Target: HNH domain-containing protein, MTDKELDHYNKQQYKKMLAKIKEDSGCVDCGISNHIILDFDHIRDKKYNVSRMIHDGFSWKAIKKEIEKCEVVCANCHRIRTHNRLAG
Starting design, a 70-residue minibinder: SEEEEEEEEEEVEDVAEMIKFMVEEDPNYDEEYIVAMLKRMAPRSKYVIPIARKYLPEELFERVIREIYA

Modelled complex:
């Protein structure tokens, strides 16, 4: 297995680990737990977009650290939160 | 250096956490991938054997020892 192939599999594994975190939390606003529609919504000190961090090659430790600044919310609740922040 | 030690420690922690997740949470985890990842780590880390011993089923642990260190 080449280093590039291992790095690809690492990224796929990190995606599964994120999915587990989302599913275990569920949406904090509405309670839905299907990880496919769950996002990480920053509630403080956004440094990175969590959804891009795996692709951008961040370590798992760095990803966990950014997630600590987030709440898990579904796509609908996330859109509502984003709208409310822009209004105010 | 301190920077090199921190990077090795971070890699070791990340690998350990990923292997724990695979073995504990994925009933169809890829053994070939685990062996390949530990084999890549082995030249720069003394923690391959401790990680494998702690998290892997016995047969896979024995395979890791055989394929990386034999």
């Amino acid at each position: 297995m080449t280093d590039k192939e291992l790095d690809h599999y690492n990224k796929q594994q990190y995606k599964k680990m994120l999915a587990k975190i989302k599913e275990d939390s569920g949406c904090v606003d509405c309670g839905i737990s299907n990880h496919i529609i769950l996002d990480f919504d920053h509630i403080r000190d956004k440094k990175y977009n969590v959804s891009r961090m795996i692709h951008d090659g961040f370590s798992w430790k760095a990803i966990k650290k950014e997630i600590e600044k987030c709440e898990v919310v579904c796509a609908n609740c996330h859109r509502i939160r984003t709208h409310n922040r822009l209004a105010g | 250096s301190e920077e090199e030690e921190e990077e090795e420690e971070e890699e070791v922690e990340d690998v350990a956490e990923m292997i724990k997740f695979m073995v504990e949470e994925d009933p169809n985890y890829d053994e070939e991938y685990i062996v390949a990842m530990l084999k890549r780590m082995a030249p720069r880390s003394k923690y391959v054997i401790p990680i494998a011993r702690k998290y892997l089923p016995e047969e896979l642990f024995e395979r890791v020892i055989r394929e990386i260190y034999a």

Every structure described here is a computer model, and every verdict on binding comes from a computed prediction of the interface, not from a laboratory measurement.

## Trial 1: positions 13, 17 and 37

p.Glu13Trp + p.Glu17Tyr + p.Met37Phe is predicted to impair binding severely, so the starting design remains the current lead. In the binder's first helix, Glu17 hydrogen-bonds to target Trp60 and forms a salt bridge with target Lys64. Tyr17 keeps only packing, against target Met17 and Trp60. Trp13 adds contacts with target Trp60, Lys61 and Lys64, while Phe37, in the second helix, has only slight contact with target Leu6 and Asn10. The added aromatic surface probably does not make up for the lost charge pairing.

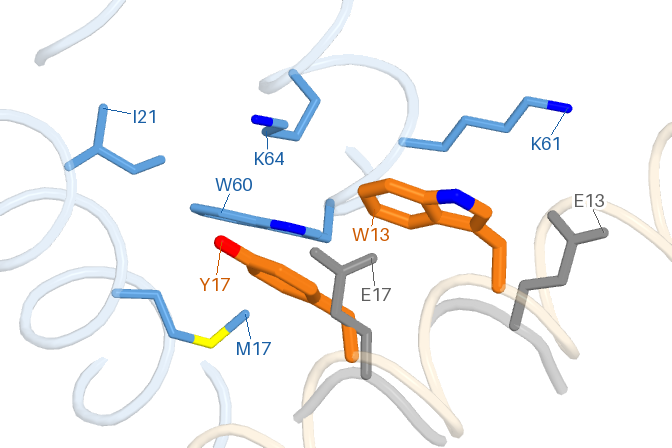
Close-up of p.Glu17Tyr and p.Glu13Trp, with the old side chains in gray, the new ones in orange and target residues including Trp60, Lys61 and Lys64 in blue. Here and below, any dashes link polar atoms that lie close in one sampled model; only those that persist from model to model count as bonds in the text.

## Trial 2: positions 17 and 40

With p.Glu17Phe + p.Arg40Lys, predicted affinity falls steeply, and the current lead is unchanged. Phe17 packs on target Met17 and Trp60 but loses the polar contacts with Trp60 and Lys64. In the second helix, Arg40 bridges target Asp3 and Asp7 and also hydrogen-bonds to the backbone of Asp3. Lys40 keeps the Asp3 salt bridge and the packing on Leu6, but not the link to Asp7. Phe cannot pair with a lysine's charge, which may explain part of the loss; the two substitutions are not separated.

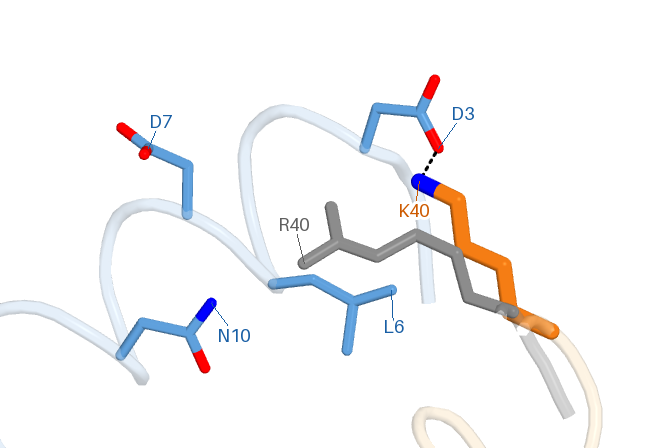
Close-up of p.Arg40Lys beside target Asp3, Leu6, Asp7 and Asn10.

## Trial 3: positions 10, 17 and 21

p.Glu10Gly + p.Glu17Leu + p.Phe21Met is predicted to be highly damaging, and the starting design stays in the lead. All three positions lie on the first helix. Glu10 hydrogen-bonds to target Ser59 and packs on Lys61, Glu17 holds Trp60 and Lys64, and Phe21 covers Gln13, Lys16, Met17 and Lys20. The model gives no trustworthy placement for the variant, so its new contacts cannot be read. Removing two acidic side chains near target lysines is a plausible cause.

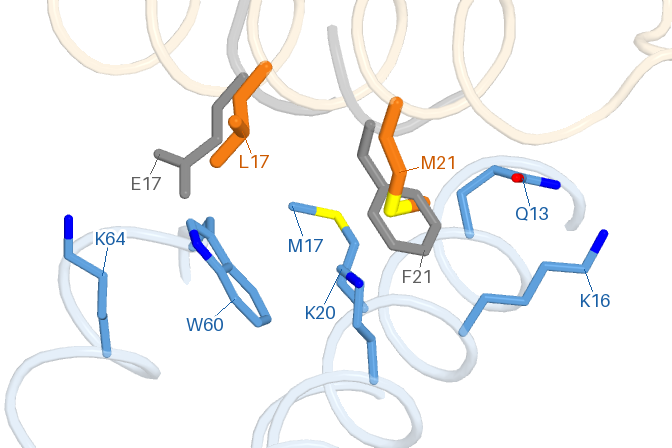
Close-up of p.Phe21Met and p.Glu17Leu near target Lys16, Met17, Lys20, Trp60 and Lys64.

## Trial 4: positions 21 and 36

The pair p.Phe21Leu + p.Ala36Lys is predicted to weaken binding greatly, leaving the current lead as it was. Phe21 lies across target Gln13, Lys16, Met17 and Lys20, while Ala36, in the second helix, rests against target Met1 and Leu6. Here too the variant's predicted position is too uncertain to show what replaces these contacts. One possible reason is that Lys36 brings a charge to a spot lined by two hydrophobic residues.

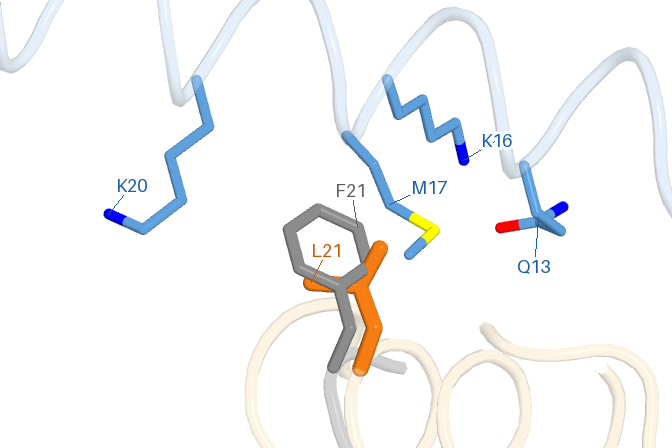
Close-up of p.Phe21Leu beside target Gln13, Lys16, Met17 and Lys20.

## Trial 5: positions 18 and 40

p.Met18Glu + p.Arg40Val is predicted to diminish binding, by a clear but less drastic margin, and is not carried forward. Met18, in the first helix, packs on target Asn10, Gln13 and Met17. Glu18 still packs on Gln13 and Met17 and gains a hydrogen bond to Asn10. Val40 loses both salt bridges and keeps only a faint contact with target Leu6. Val has no charge to offer Asp3 and Asp7, so the loss at position 40 probably matters, though the pair was tried only together.

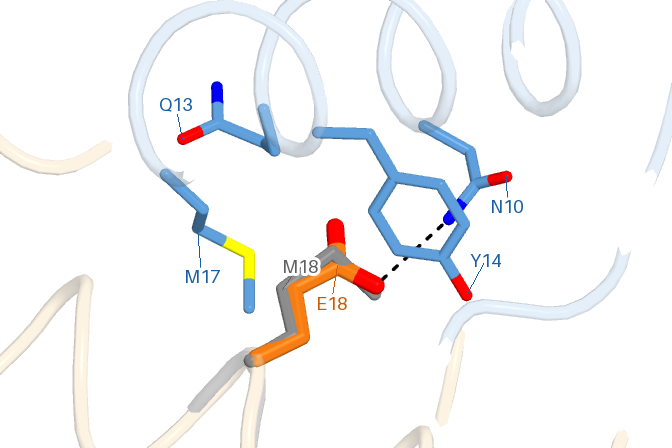
Close-up of p.Met18Glu with target Asn10, Gln13, Tyr14 and Met17.

## Trial 6: positions 17, 33 and 40

p.Glu17Lys + p.Tyr33Leu + p.Arg40Ile is predicted to be severely damaging, and the current lead holds. Glu17 pairs with target Lys64, and Arg40 with target Asp3 and Asp7. Tyr33, in the second helix, packs on target Leu6, Tyr9 and Asn10 and hydrogen-bonds to Asn10. The variant has no dependable modelled pose, so its contacts remain unknown. Lys17 would put a positive charge where the lead has a negative one facing Lys64, and repulsion is a likely contributor.

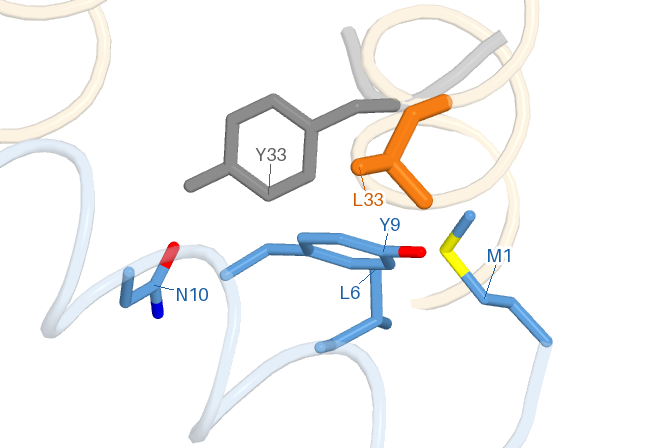
Close-up of p.Tyr33Leu, with the variant laid onto the earlier design's pose, near target Met1, Leu6, Tyr9 and Asn10.

## Trial 7: positions 18 and 36

For p.Met18Leu + p.Ala36Lys, predicted affinity drops heavily, and the starting design is kept. Leu18 packs on target Gln13 and Tyr14, giving up Asn10 and Met17. Lys36 still touches target Met1 but no longer Leu6. Elsewhere, Arg40 loses its salt bridge with Asp7 and its hydrogen bond to the backbone of Asp3, while Met22 and Tyr33 pick up packing on Tyr9 and Met1 respectively. A charged Lys is probably a poor partner for Leu6, but the contribution of Leu18 cannot be separated.

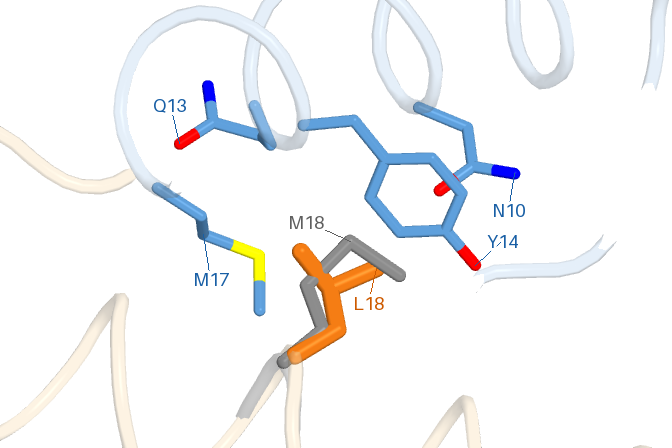
Close-up of p.Met18Leu with target Asn10, Gln13, Tyr14 and Met17.

## Trial 8: positions 33 and 40

p.Tyr33Trp + p.Arg40Gln is predicted to impair binding badly, so the current lead does not change. Trp33 keeps the hydrogen bond to target Asn10 and the packing on Tyr9 and Asn10, but loses Leu6. Gln40 still packs on Leu6, yet both salt bridges and the hydrogen bond to the backbone of Asp3 are gone. Gln is polar but uncharged, which probably leaves the two target aspartates without a partner.

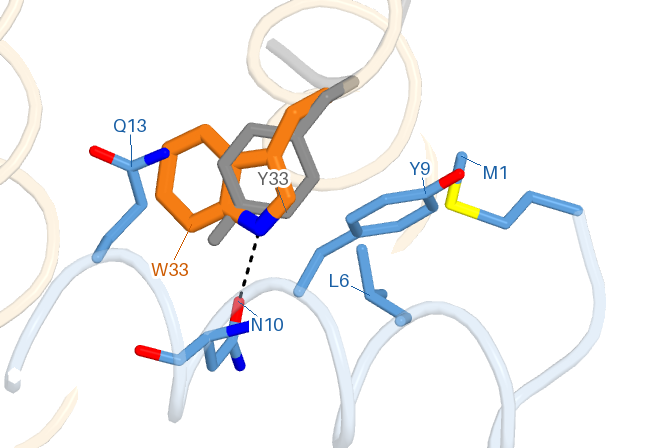
Close-up of p.Tyr33Trp beside target Met1, Leu6, Tyr9, Asn10 and Gln13.

## Trial 9: positions 10, 33 and 40

p.Glu10Asp + p.Tyr33Pro + p.Arg40Tyr is predicted to weaken binding strongly, and the starting design still leads. Asp10 gains a salt bridge with target Lys61 but loses Ser59. Pro33 retains only Tyr9 of the three residues Tyr33 packs on. Tyr40 hydrogen-bonds to Asp3 and packs on Asp3 and Leu6, but makes no salt bridge. Since Tyr is neutral, it likely cannot replace Arg between two acidic residues; how much each substitution costs is unresolved.

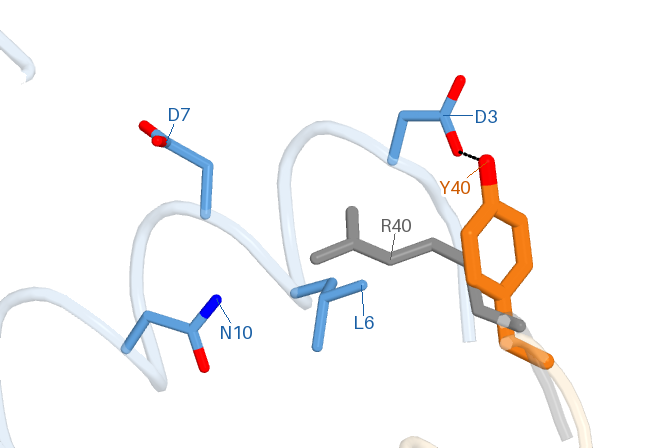
Close-up of p.Arg40Tyr near target Asp3, Leu6, Asp7 and Asn10.

## Trial 10: positions 13, 21 and 36

p.Glu13His + p.Phe21Ala + p.Ala36Arg is predicted to diminish binding markedly, and the current lead carries on. Glu13 makes only marginal contact with target Lys61, so it has little to lose. Phe21 and Ala36 do more, the first against Gln13, Lys16, Met17 and Lys20, the second against Met1 and Leu6. The modelled variant is not placed reliably enough to describe its own contacts. Ala21 removes the whole aromatic ring, and that lost surface may be a large part of the problem.

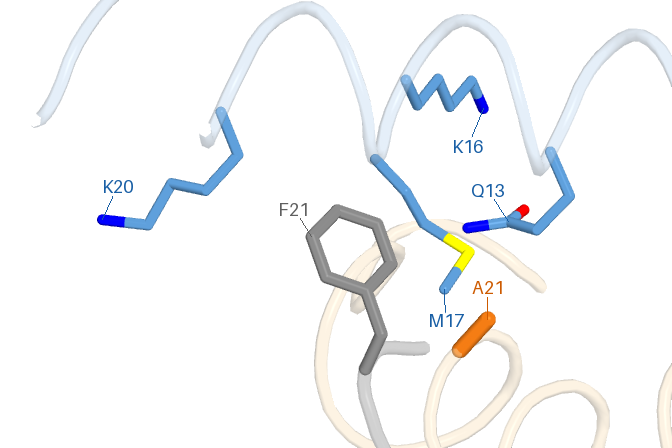
Close-up of p.Phe21Ala, with the variant laid onto the earlier design's pose, near target Gln13, Lys16, Met17 and Lys20.

## Trial 11: positions 25 and 37

p.Glu25Asn + p.Met37Asn is predicted to improve binding, and the double variant becomes the current lead. Asn25, near the end of the first helix, packs on target Lys20, which Glu25 hardly contacts. In the second helix, Met37 packs on target Asn10, whereas Asn37 hydrogen-bonds to it and packs on Leu6. Tyr33 gives up Leu6 and Asn10 and moves onto Met1, and Met22 gains Tyr9. An amide facing an amide is a sensible polar match, though the gain cannot be assigned to either substitution.

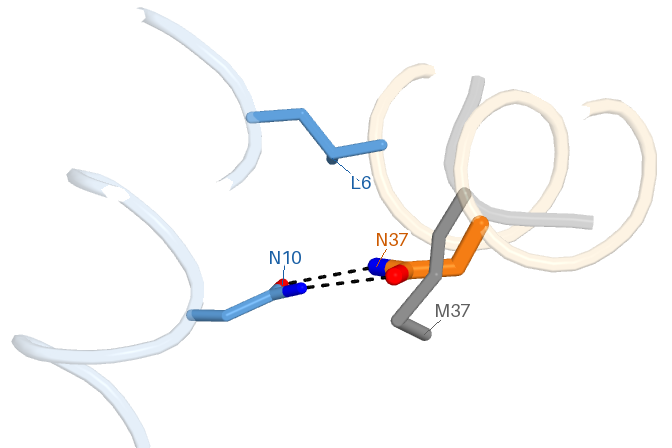
Close-up of p.Met37Asn beside target Leu6 and Asn10.

## Trial 12: positions 22 and 30

Adding p.Met22Lys + p.Asp30Ser to the new lead is predicted to be strongly damaging, so neither is kept. Met22, in the first helix, packs on target Tyr9 and Gln13. Lys22 holds on to Gln13, with a hydrogen bond, but loses Tyr9 and sits close to target Lys16. Ser30, in the loop between the helices, contacts Tyr9 as weakly as Asp30 does. Repulsion between the two lysines is a likely cause.

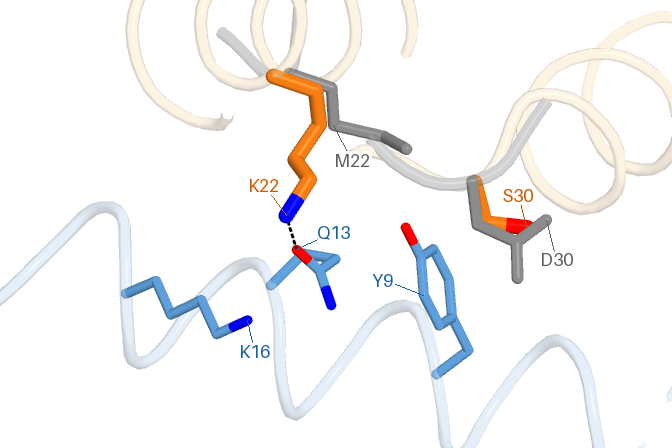
Close-up of p.Met22Lys and p.Asp30Ser with target Tyr9, Gln13 and Lys16.

## Trial 13: positions 14 and 37

With p.Asp14Asn + p.Asn37Gln, predicted affinity falls sharply, and the current lead stays. Asp14, in the first helix, hydrogen-bonds to the backbone of target Trp60 and Lys61. Asn14 keeps the bond to Lys61 and the packing on Trp60, but loses the bond to the Trp60 backbone. Gln37 only grazes Leu6 and Asn10. Tyr33 regains both of those residues, yet Arg40 loses its salt bridge with Asp3. Gln is longer than Asn and may fit this spot less well.

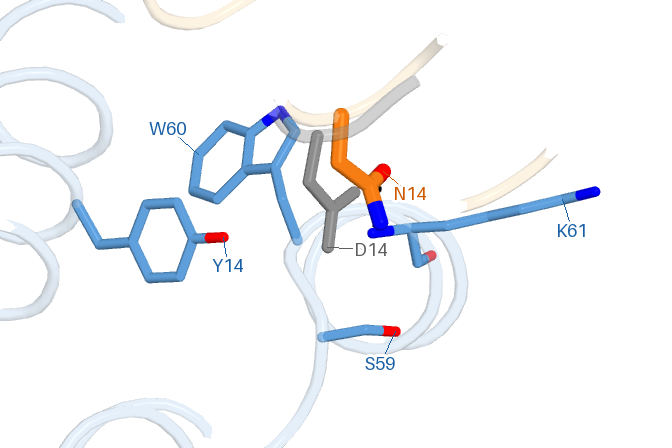
Close-up of p.Asp14Asn near target Tyr14, Ser59, Trp60 and Lys61.

## Trial 14: positions 17 and 40

p.Glu17Asp + p.Arg40Glu is predicted to impair binding severely, and the current lead is retained. Glu17 holds target Trp60 and Lys64; Asp17 has the same charge on a shorter side chain. Arg40 bridges target Asp3 and Asp7, and Glu40 reverses that charge. No reliable pose emerges for the variant, so the fate of these contacts is unclear. Repulsion between Glu40 and the two aspartates is the simplest explanation.

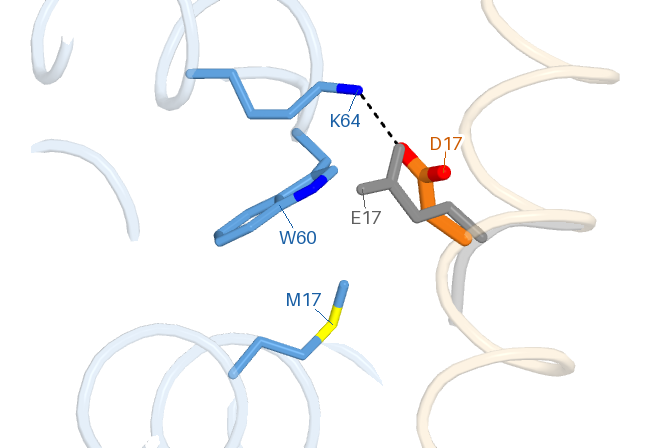
Close-up of p.Glu17Asp beside target Met17, Trp60 and Lys64.

## Trial 15: positions 22, 37 and 40

p.Met22Ala + p.Asn37Thr + p.Arg40Glu is predicted to weaken binding greatly, and the current lead stands. Ala22 loses target Tyr9 and scarcely reaches Gln13. Thr37 loses the hydrogen bond to Asn10, and Glu40 has no lasting contact with the target. New contacts appear elsewhere, including a salt bridge from Asp26 to target Lys16, but they do not rescue the prediction. As before, an acidic residue facing Asp3 and Asp7 is probably unfavorable.

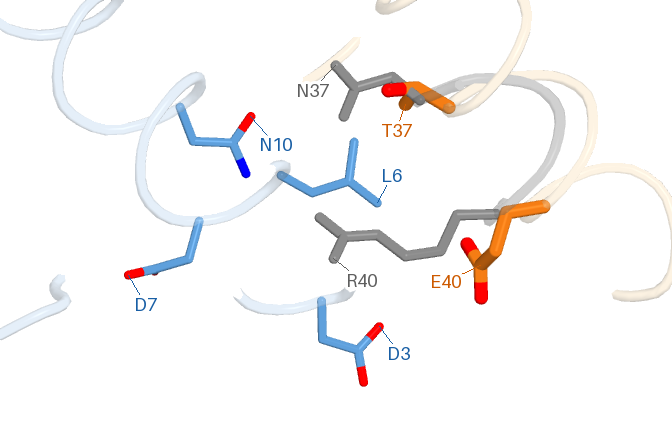
Close-up of p.Arg40Glu and p.Asn37Thr near target Asp3, Leu6, Asp7 and Asn10.

## Trial 16: positions 30, 33 and 36

p.Asp30Ser + p.Tyr33Ala + p.Ala36Leu is predicted to strengthen binding, and the triple variant becomes the current lead. Ser30 now packs on target Tyr9 and hydrogen-bonds to it through its own backbone. Ala33 keeps Tyr9 but loses Met1, while Leu36 packs on Met1 and Leu6, as Ala36 does. Nearby, Asp26 gains a hydrogen bond to Gln13 and a salt bridge with Lys16, and Glu32 hydrogen-bonds to the backbone of Met1. Leu36 offers more hydrophobic surface than Ala, which may help, but the three substitutions share the credit.

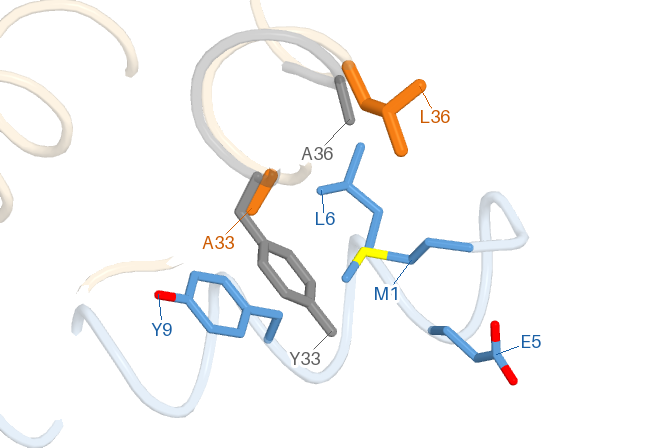
Close-up of p.Tyr33Ala and p.Ala36Leu with target Met1, Glu5, Leu6 and Tyr9.

## The best design and what this target wants

The lead from trial 16 is the overall best, carrying p.Glu25Asn + p.Asp30Ser + p.Tyr33Ala + p.Ala36Leu + p.Met37Asn: SEEEEEEEEEEVEDVAEMIKFMVENDPNYSEEAIVLNLKRMAPRSKYVIPIARKYLPEELFERVIREIYA

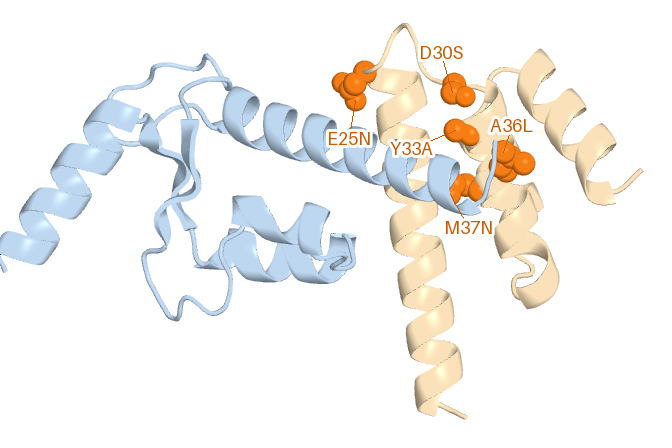
The whole final complex, with the target in pale blue, the binder in pale orange and the side chains that differ from the start as orange spheres.

The predictions favor a binder that matches charge at both ends of the interface. On the first helix, they favor Glu17 beside target Trp60 and Lys64; every replacement tried, even Asp, falls in a losing set. Asp14 suits the backbone of Trp60 and Lys61. On the second helix, Arg40 suits Asp3 and Asp7, and neutral, acidic and even Lys replacements all appear in losing sets.

Between these ends, the predictions favor hydrophobic side chains: Phe21 over Met, Leu or Ala, and Met at 18 and 22. Position 36 accepts Leu in a winning set, while Lys and Arg appear only in losing ones. Position 37 favors Asn over Met, Phe, Gln or Thr, and position 33 does well with small Ala once its neighbors change. Ser30 appears in both a losing and a winning set, so its value seems to depend on its partners.

What to avoid is a positive charge at 17 or 22, near target lysines, and a negative one at 40, near target aspartates. Because every trial combines substitutions, these are leanings for each position, not isolated effects.